Target, a bacterial SCP orthologue domain-containing protein from Bifidobacterium aquikefiri: MQQWAEGARRMLPAQAGEEERSRFVSPDLPRAVWAMSVRYSLYLLQLRAPGPGVEVRVAPWGAVKILDGPASDPHNLTPPDVIELEPDVWLRLACGITTWSEEKQAGHISAIGERDDLSRLLPLV

Starting nanobody, numbered sequentially: QVQLQESGGGLVQAGGSLTLSCAVSGLISSIHAVGWFRQAPGKEREFVAAITVILGITYYTDSVKGRFTISRDNAKNTVFLQMNSLKPEDTAVYYCAALGLGVDGRAYKEEVYAYWGQGTQVTVSS

Here is the predicted structure of the unmutated complex.
């Protein structure tokens, strides 16, 4: 995760301080750095808010379940609460580079269900 | 809770350098970022610089970029503001402040910072 944040920081120096859209960085890094960073940050999320209630997906590298509540179950026809994010969106949020409201207003957050706002859990680091 | 204590302020001539320190104590594991703000006489308090404590991501206001450097010492829970090429316009009371984990907001917005130091005076003479 440190290596991903370093790559993102290098893209920020020319845009530091004020410009909102300039913070939507997506650094060009090795696939292994992306995978490890996504998996580690999802682990931190699950530690902060354990439970089976909401699935958070960051394809292709990972998914976790978080928050209290009943798990989704196709056998019992329980609909899922699901949040889906692109890896760069998720890592920006986890690192505090962008806010939940900024990414939502940009249309970067896909969510189904009542528990669709993670702003009170972020940033993670 | 979190406590912040600034030090290193003083009088310096234009073109000179000064290092400010912010010692952070208390529930340090709850802190996402430490920021520096300043207030000149008769002006509103303004953002100067911030650093995230775990990952070291830095932010600067445009007027100090290239002259000021924010850094941290994780072993001492201390954040530094190295101020070079100082100008009379940099004269102000400098405050450090802490922004918590799980707070939705930008590091340059003073309203998202919950913990504040008492300030240290920096005076730059001509």
């Amino acid at each position: 995760m440190q290596q991903w944040a370093e790559g993102a920081r290098r893209m920020l120096p020319a845009q530091a301080g004020e410009e909102e859209r300039s913070r939507f960085v997506s650094p060009d890094l090795p696939r292994a750095v992306w995978a490890m960073s996504v998996r580690y940050s999802l682990y931190l999320l699950q530690l902060r808010a354990p439970g089976p209630g909401v699935e958070v997906r960051v394809a292709p590298w990972g998914a976790v379940k978080i928050l209290d509540g009943p798990a989704s179950d196709p056998h019992n026809l329980t609909p899922p609460d699901v949040i889906e994010l692109e890896p760069d969106v998720w890592l920006r949020l986890a690192c505090g580079i962008t806010t939940w409201s900024e990414e939502k207003q940009a249309g970067h957050i896909s969510a189904i269900g009542e528990r669709d706002d993670l702003s009170r859990l972020l940033p993670l680091v | 809770q979190v406590q912040l204590q600034e030090s290193g302020g003083g009088l310096v001539q234009a073109g000179g350098s000064l290092t400010l320190s912010c010692a952070v104590s208390g529930l340090i594991s709850s802190i996402h970022a430490v920021g520096w703000f300043r207030q000149a006489p008769g002006k509103e308090r303004e953002f100067v610089a911030a650093i995230t404590v775990i990952l070291g991501i830095t932010y600067y206001t445009d007027s100090v970029k290239g002259r000021f450097t924010i850094s941290r010492d994780n072993a001492k829970n201390t954040v530094f503001l190295q101020m070079n090429s100082l100008k009379p316009e940099d004269t102000a009371v400098y405050y450090c402040a802490a922004l918590g984990l799980g707070v939705d907001g930008r590091a340059y917005k003073e309203e998202v910072y919950a913990y504040w130091g008492q300030g240290t005076q920096v005076t730059v003479s001509s």

The site spans the target's first helix, its surface around Arg23 and Cys95 to Glu102, and its C-terminal tail. All structures and verdicts on binding here are computed, not measured. Changed residues belong to the binder, and their partners to the target. A candidate's changes carry forward only if it becomes the running best.

## Candidate 1

Problem: Ile57 in CDR2 rests against target Ile97. What does Ile57 to Pro do?

Solution: It is predicted to be deleterious, with no reliable pose. Proline may constrain the loop unfavorably.

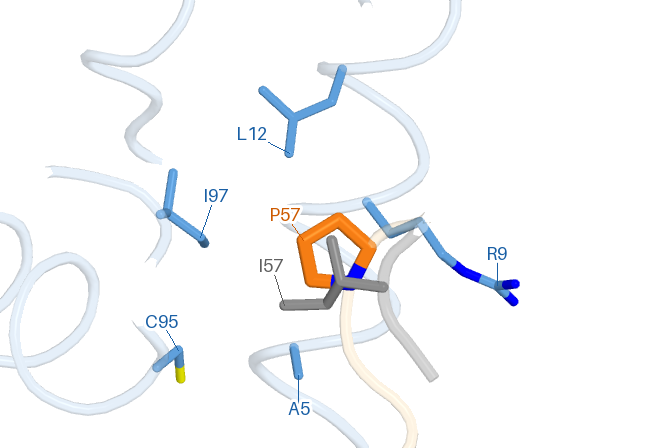
Ile57 to Pro, overlaid on the earlier pose near Ile97, with old side chain gray, new orange and target residues blue. Dashes in these pictures mark polar contacts in a single prediction; the text counts only contacts that most of the models share.

## Candidate 2

Problem: His32 in CDR1 contacts target Pro123 and hydrogen-bonds to Val125's backbone, Gly56 grazes Arg9, and Ile57 meets Ile97. What about His32 to Leu, Gly56 to Tyr and Ile57 to Tyr?

Solution: The combination is inferior by the score, its placement uncertain. Leucine cannot make histidine's hydrogen bond, and two tyrosines could crowd CDR2.

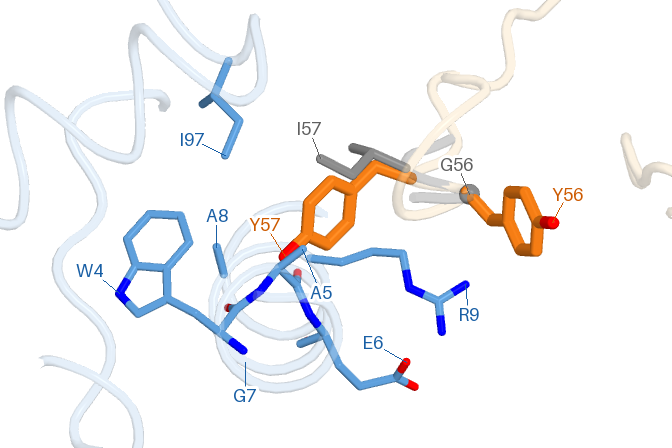
Gly56 to Tyr and Ile57 to Tyr, overlaid on the earlier pose near Arg9 and Ile97.

## Candidate 3

Problem: Leu55 in CDR2 nestles against target Ala5, Cys95 and Val125. How does Leu55 to Asn fare?

Solution: Asparagine is predicted to be damaging. No dependable pose emerges, but a short amide plausibly suits these nonpolar partners poorly.

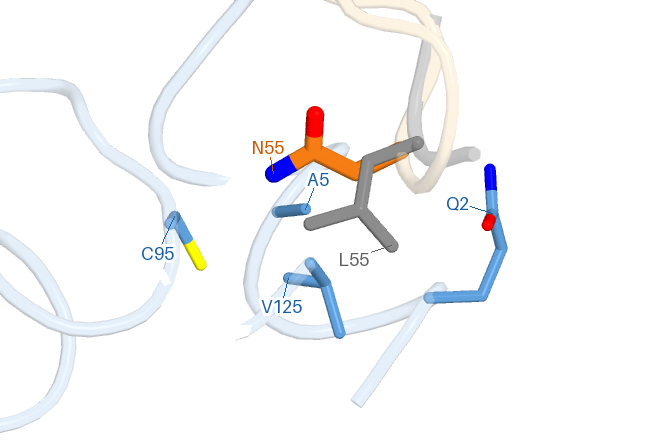
Leu55 to Asn, overlaid on the earlier pose near Ala5, Cys95 and Val125.

## Candidate 4

Problem: Arg106 in CDR3 forms salt bridges with target Glu20 and Glu102, close to Arg23. Leu55 covers its nonpolar patch and Gly56 brushes Arg9. What follows from Leu55 to His, Gly56 to Tyr and Arg106 to Tyr?

Solution: Together they are predicted to be deleterious, and the pose is unresolved. Polarity at 55, added bulk or lost salt bridges could each contribute.

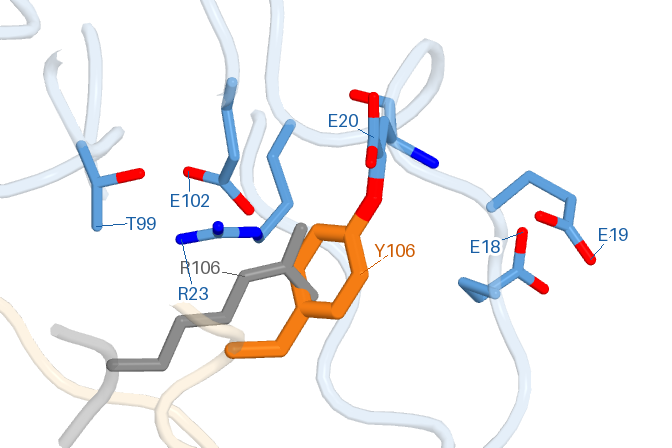
Arg106 to Tyr, near Glu20, Arg23 and Glu102.

## Candidate 5

Problem: Gly56 skims target Arg9, Tyr59 leans on Arg23, and Arg106 pairs with two glutamates. What of Gly56 to Asn, Tyr59 to Ile and Arg106 to Ser?

Solution: This candidate is inferior by the score and cannot be placed reliably. The shorter side chains may fall short of their partners.

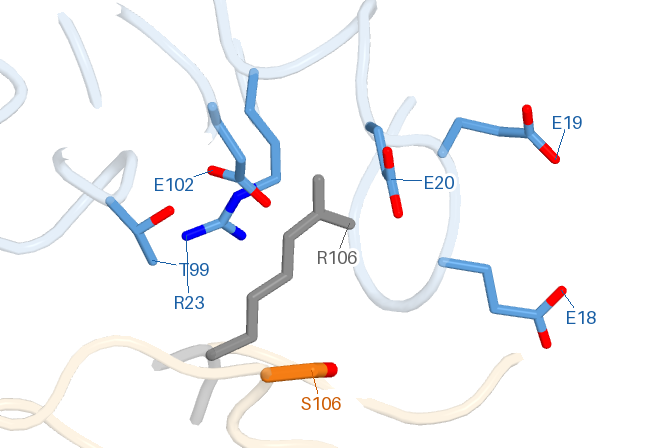
Arg106 to Ser, overlaid on the earlier pose near Glu20 and Glu102.

## Candidate 6

Problem: Leu55 still touches target Ala5, Cys95 and Val125. How does Leu55 to Gln compare?

Solution: It is predicted to be damaging, without a trustworthy pose. Both amides lose here, suggesting that polarity matters more than length.

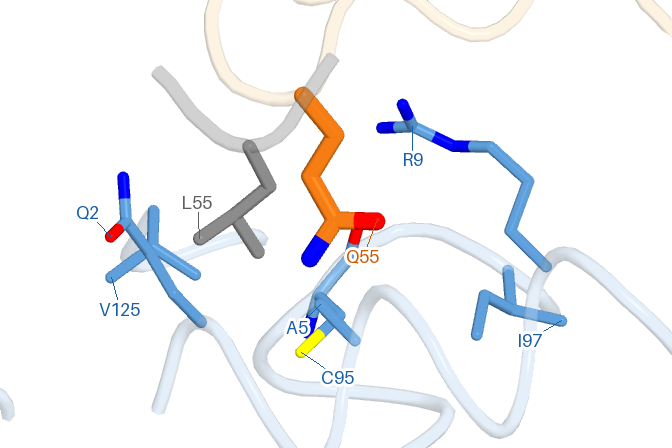
Leu55 to Gln, near Ala5, Cys95 and Val125.

## Candidate 7

Problem: Arg106 bridges to target Glu20 and Glu102 beside the positive Arg23. What does Arg106 to His bring?

Solution: It is far superior by the score and becomes the running best. Histidine lies against target Thr99 and hydrogen-bonds to Glu102. Being mostly uncharged, it probably avoids repulsion from Arg23 while keeping a polar partner.

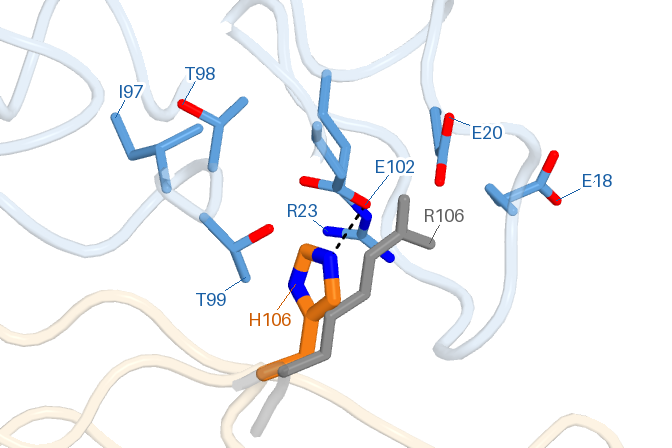
Arg106 to His, near Arg23, Thr99 and Glu102.

## Candidate 8

Problem: In CDR3, Gly102 and Val103 make backbone hydrogen bonds with target Pro123 and Leu122, while Ile57 touches Ile97. What happens with Ile57 to Gln, Gly102 to Leu and Val103 to Trp?

Solution: The set is predicted to be strongly deleterious, leaving the pose in doubt. Tryptophan might disturb the backbone pairing, or glutamine might suit Ile97 poorly.

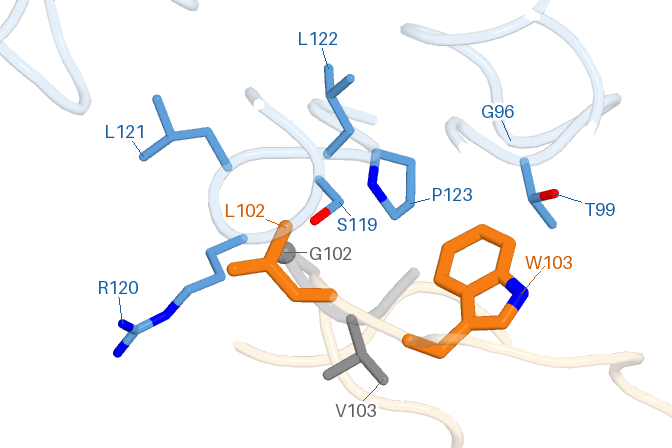
Gly102 to Leu and Val103 to Trp, overlaid on the earlier pose near Leu122 and Pro123.

## Candidate 9

Problem: Leu55 contacts target Gln2, Ala5, Cys95 and Val125, Gly102 pairs with Pro123, and Ala114 in CDR3 has no lasting partner. What about Leu55 to Ile, Gly102 to Ala and Ala114 to Gly?

Solution: The trio is predicted to be beneficial and becomes the running best. Ile55 keeps Ala5 and Cys95, and its backbone bonds to Arg9. Ala102 adds packing against Arg48 and Leu121, which may outweigh binder Asp104 losing Thr99 and Trp100. No change can be credited alone.

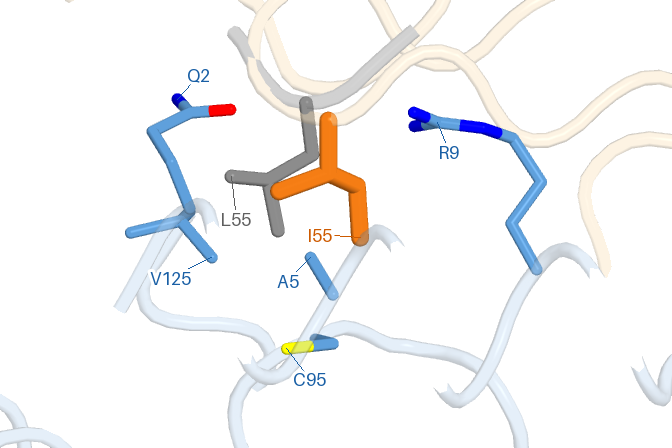
Leu55 to Ile, near Ala5, Arg9 and Cys95.

## Candidate 10

Problem: Ile55 sits on target Ala5 and Cys95, Ala102 on Arg48 and Leu121, and Asp104 in CDR3 on Ser119. How do Ile55 to Met, Ala102 to Tyr and Asp104 to Glu fare?

Solution: They are superior by the score, giving a new running best. Met55 contacts Met1, Gln2, Ala5 and Val125, and Tyr102 adds Leu124. Glu104 hydrogen-bonds to the Trp100 and Ser101 backbones and the Ser101 side chain. Longer reach may help at all three positions, though their shares are unknown.

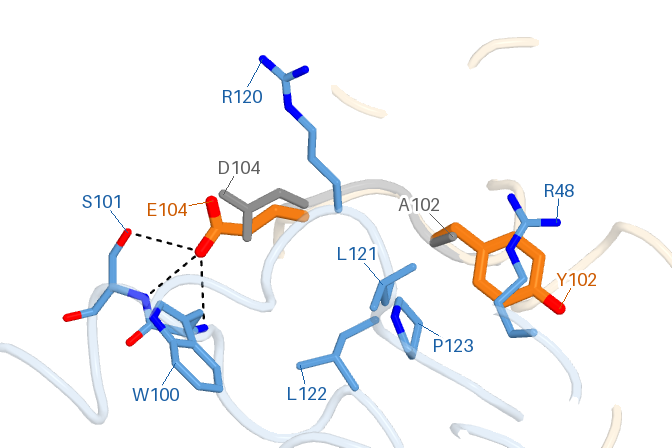
Ala102 to Tyr and Asp104 to Glu, near Arg48, Trp100, Ser101 and Leu121.

## Candidate 11

Problem: Met55 touches the target's first helix and Val125, Tyr102 lies on Arg48, Leu121 and Leu124, and Gly105 grazes Thr99. What comes of Met55 to Phe, Tyr102 to Phe and Gly105 to Ser?

Solution: They are predicted to be severely damaging, with no credible pose. A rigid ring at 55 or lost flexibility at 105 might explain it, but the missing hydroxyl at 102 cannot be excluded.

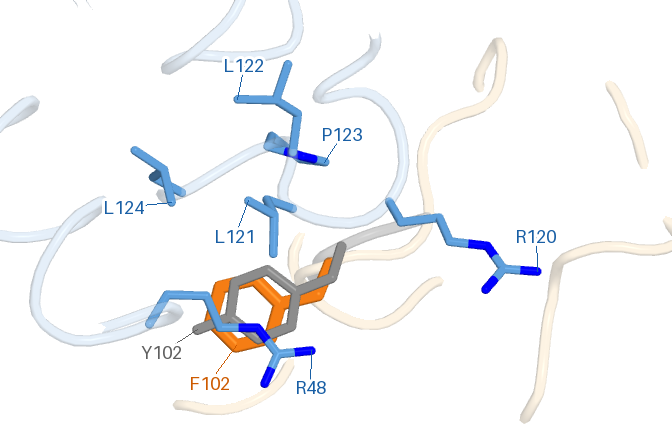
Tyr102 to Phe, near Arg48, Leu121 and Leu124.

## Candidate 12

Problem: Val103 pairs with target Leu122, Glu104 bonds to Trp100 and Ser101, and Tyr108 in CDR3 bonds to Arg23. What about Val103 to Ala, Glu104 to Gln and Tyr108 to Ile?

Solution: The result is far inferior by the score, its orientation uncertain. Glutamine accepts hydrogen bonds less strongly than glutamate, and isoleucine lacks tyrosine's hydroxyl, so either could matter.

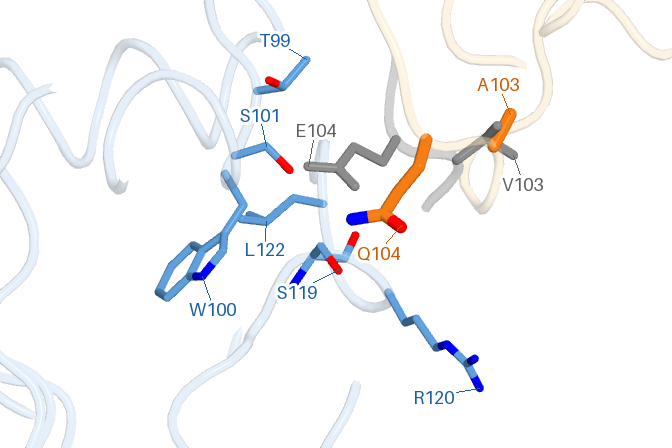
Val103 to Ala and Glu104 to Gln, overlaid on the earlier pose near Trp100, Ser101 and Leu122.

## Candidate 13

Problem: Ile57 meets target Ile97, Tyr59 now only skirts Ala16, Gly96 and Ile97, and Leu101 in CDR3 covers Leu124 and Val125. What do Ile57 to Leu, Tyr59 to Thr and Leu101 to Asn do?

Solution: They are predicted to be highly deleterious, and no firm pose results. An amide against the greasy tail is one plausible cause.

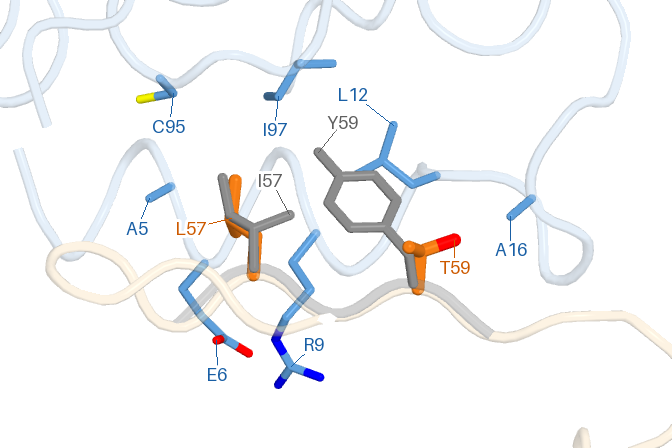
Ile57 to Leu and Tyr59 to Thr, overlaid on the earlier pose near Ala16 and Ile97.

## Candidate 14

Problem: Tyr102 lies along the target's tail, His106 now bonds to Arg23 and Glu102, and Glu110 in CDR3 has no steady partner. How do Tyr102 to Gly, His106 to Arg and Glu110 to Gln compare?

Solution: This set is far inferior by the score and lacks a reliable placement. Removing the ring and restoring positive charge near Arg23 probably both hurt.

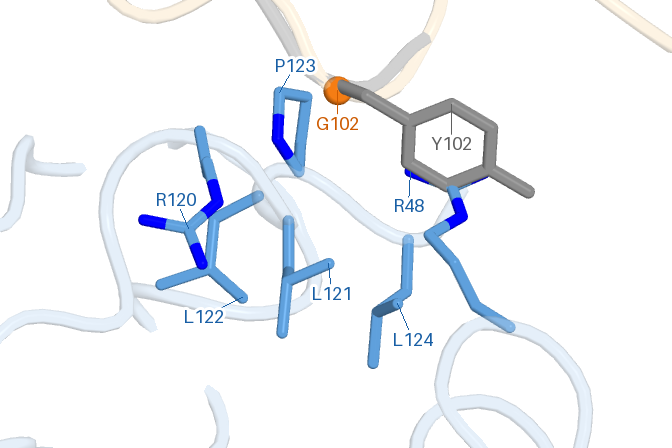
Tyr102 to Gly, near Arg48, Leu121 and Leu124.

## Candidate 15

Problem: Met55 contacts target Met1, Gln2, Ala5 and Val125, Tyr102 covers Arg48, Leu121 and Leu124, and His106 bonds to Arg23 and Glu102. What about Met55 to Leu, Tyr102 to Gly and His106 to Arg?

Solution: The combination is predicted to be very damaging. Leu55 keeps methionine's partners, but Gly102 retains only its backbone bond. Arg106 forms a salt bridge with Glu102 and bonds to Glu19, Ser22 and Ile97, yet it and binder Tyr108 no longer bond to Arg23. Those losses likely outweigh the gains.

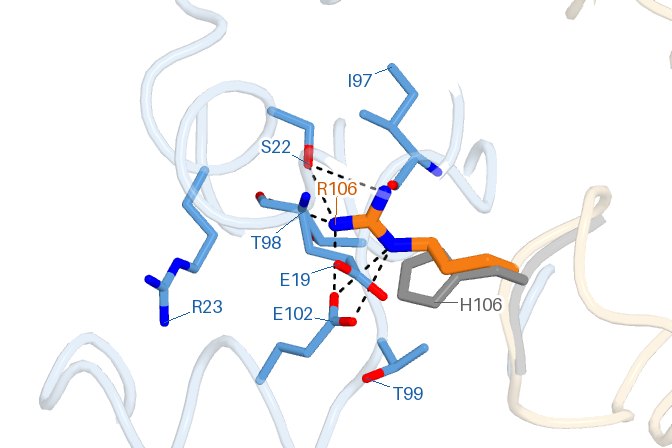
His106 to Arg, near Glu19, Ser22, Arg23 and Glu102.

## What this target wants

The overall best is candidate 10, far superior to the start by the score, with a confidently predicted interface: QVQLQESGGGLVQAGGSLTLSCAVSGLISSIHAVGWFRQAPGKEREFVAAITVIMGITYYTDSVKGRFTISRDNAKNTVFLQMNSLKPEDTAVYYCAALGLYVEGHAYKEEVYGYWGQGTQVTVSS

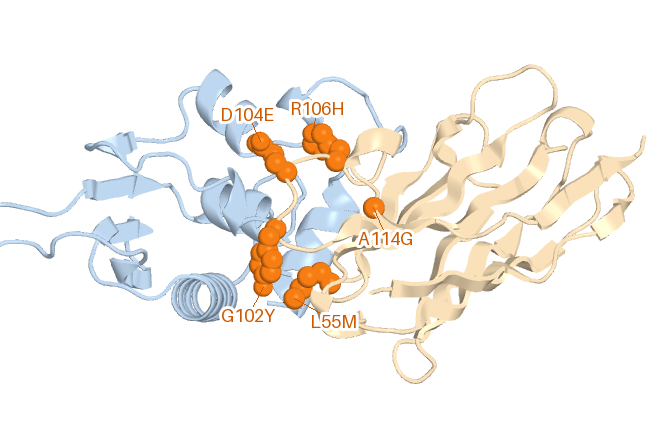
The final complex, with target pale blue, binder pale orange and side chains differing from the start as orange spheres.

The predictions favor a binder that follows the target's tail, pairing its backbone at 102 and 103 with Pro123 and Leu122, while His32, Ile54 and Leu101 gather around Val125. They favor a nonpolar, nonaromatic side chain at 55 and retaining Ile57 against target Ile97. Tyrosine at 102 and glutamate at 104 supply packing and hydrogen bonds, although they were introduced together. The clearest single preference is histidine over arginine at 106, beside target Arg23 and Glu102, with binder Tyr108 also bonding to Arg23.

The predictions argue against amides at 55, proline at 57 and positive charge at 106, and, less certainly, against stripping the side chain from 102.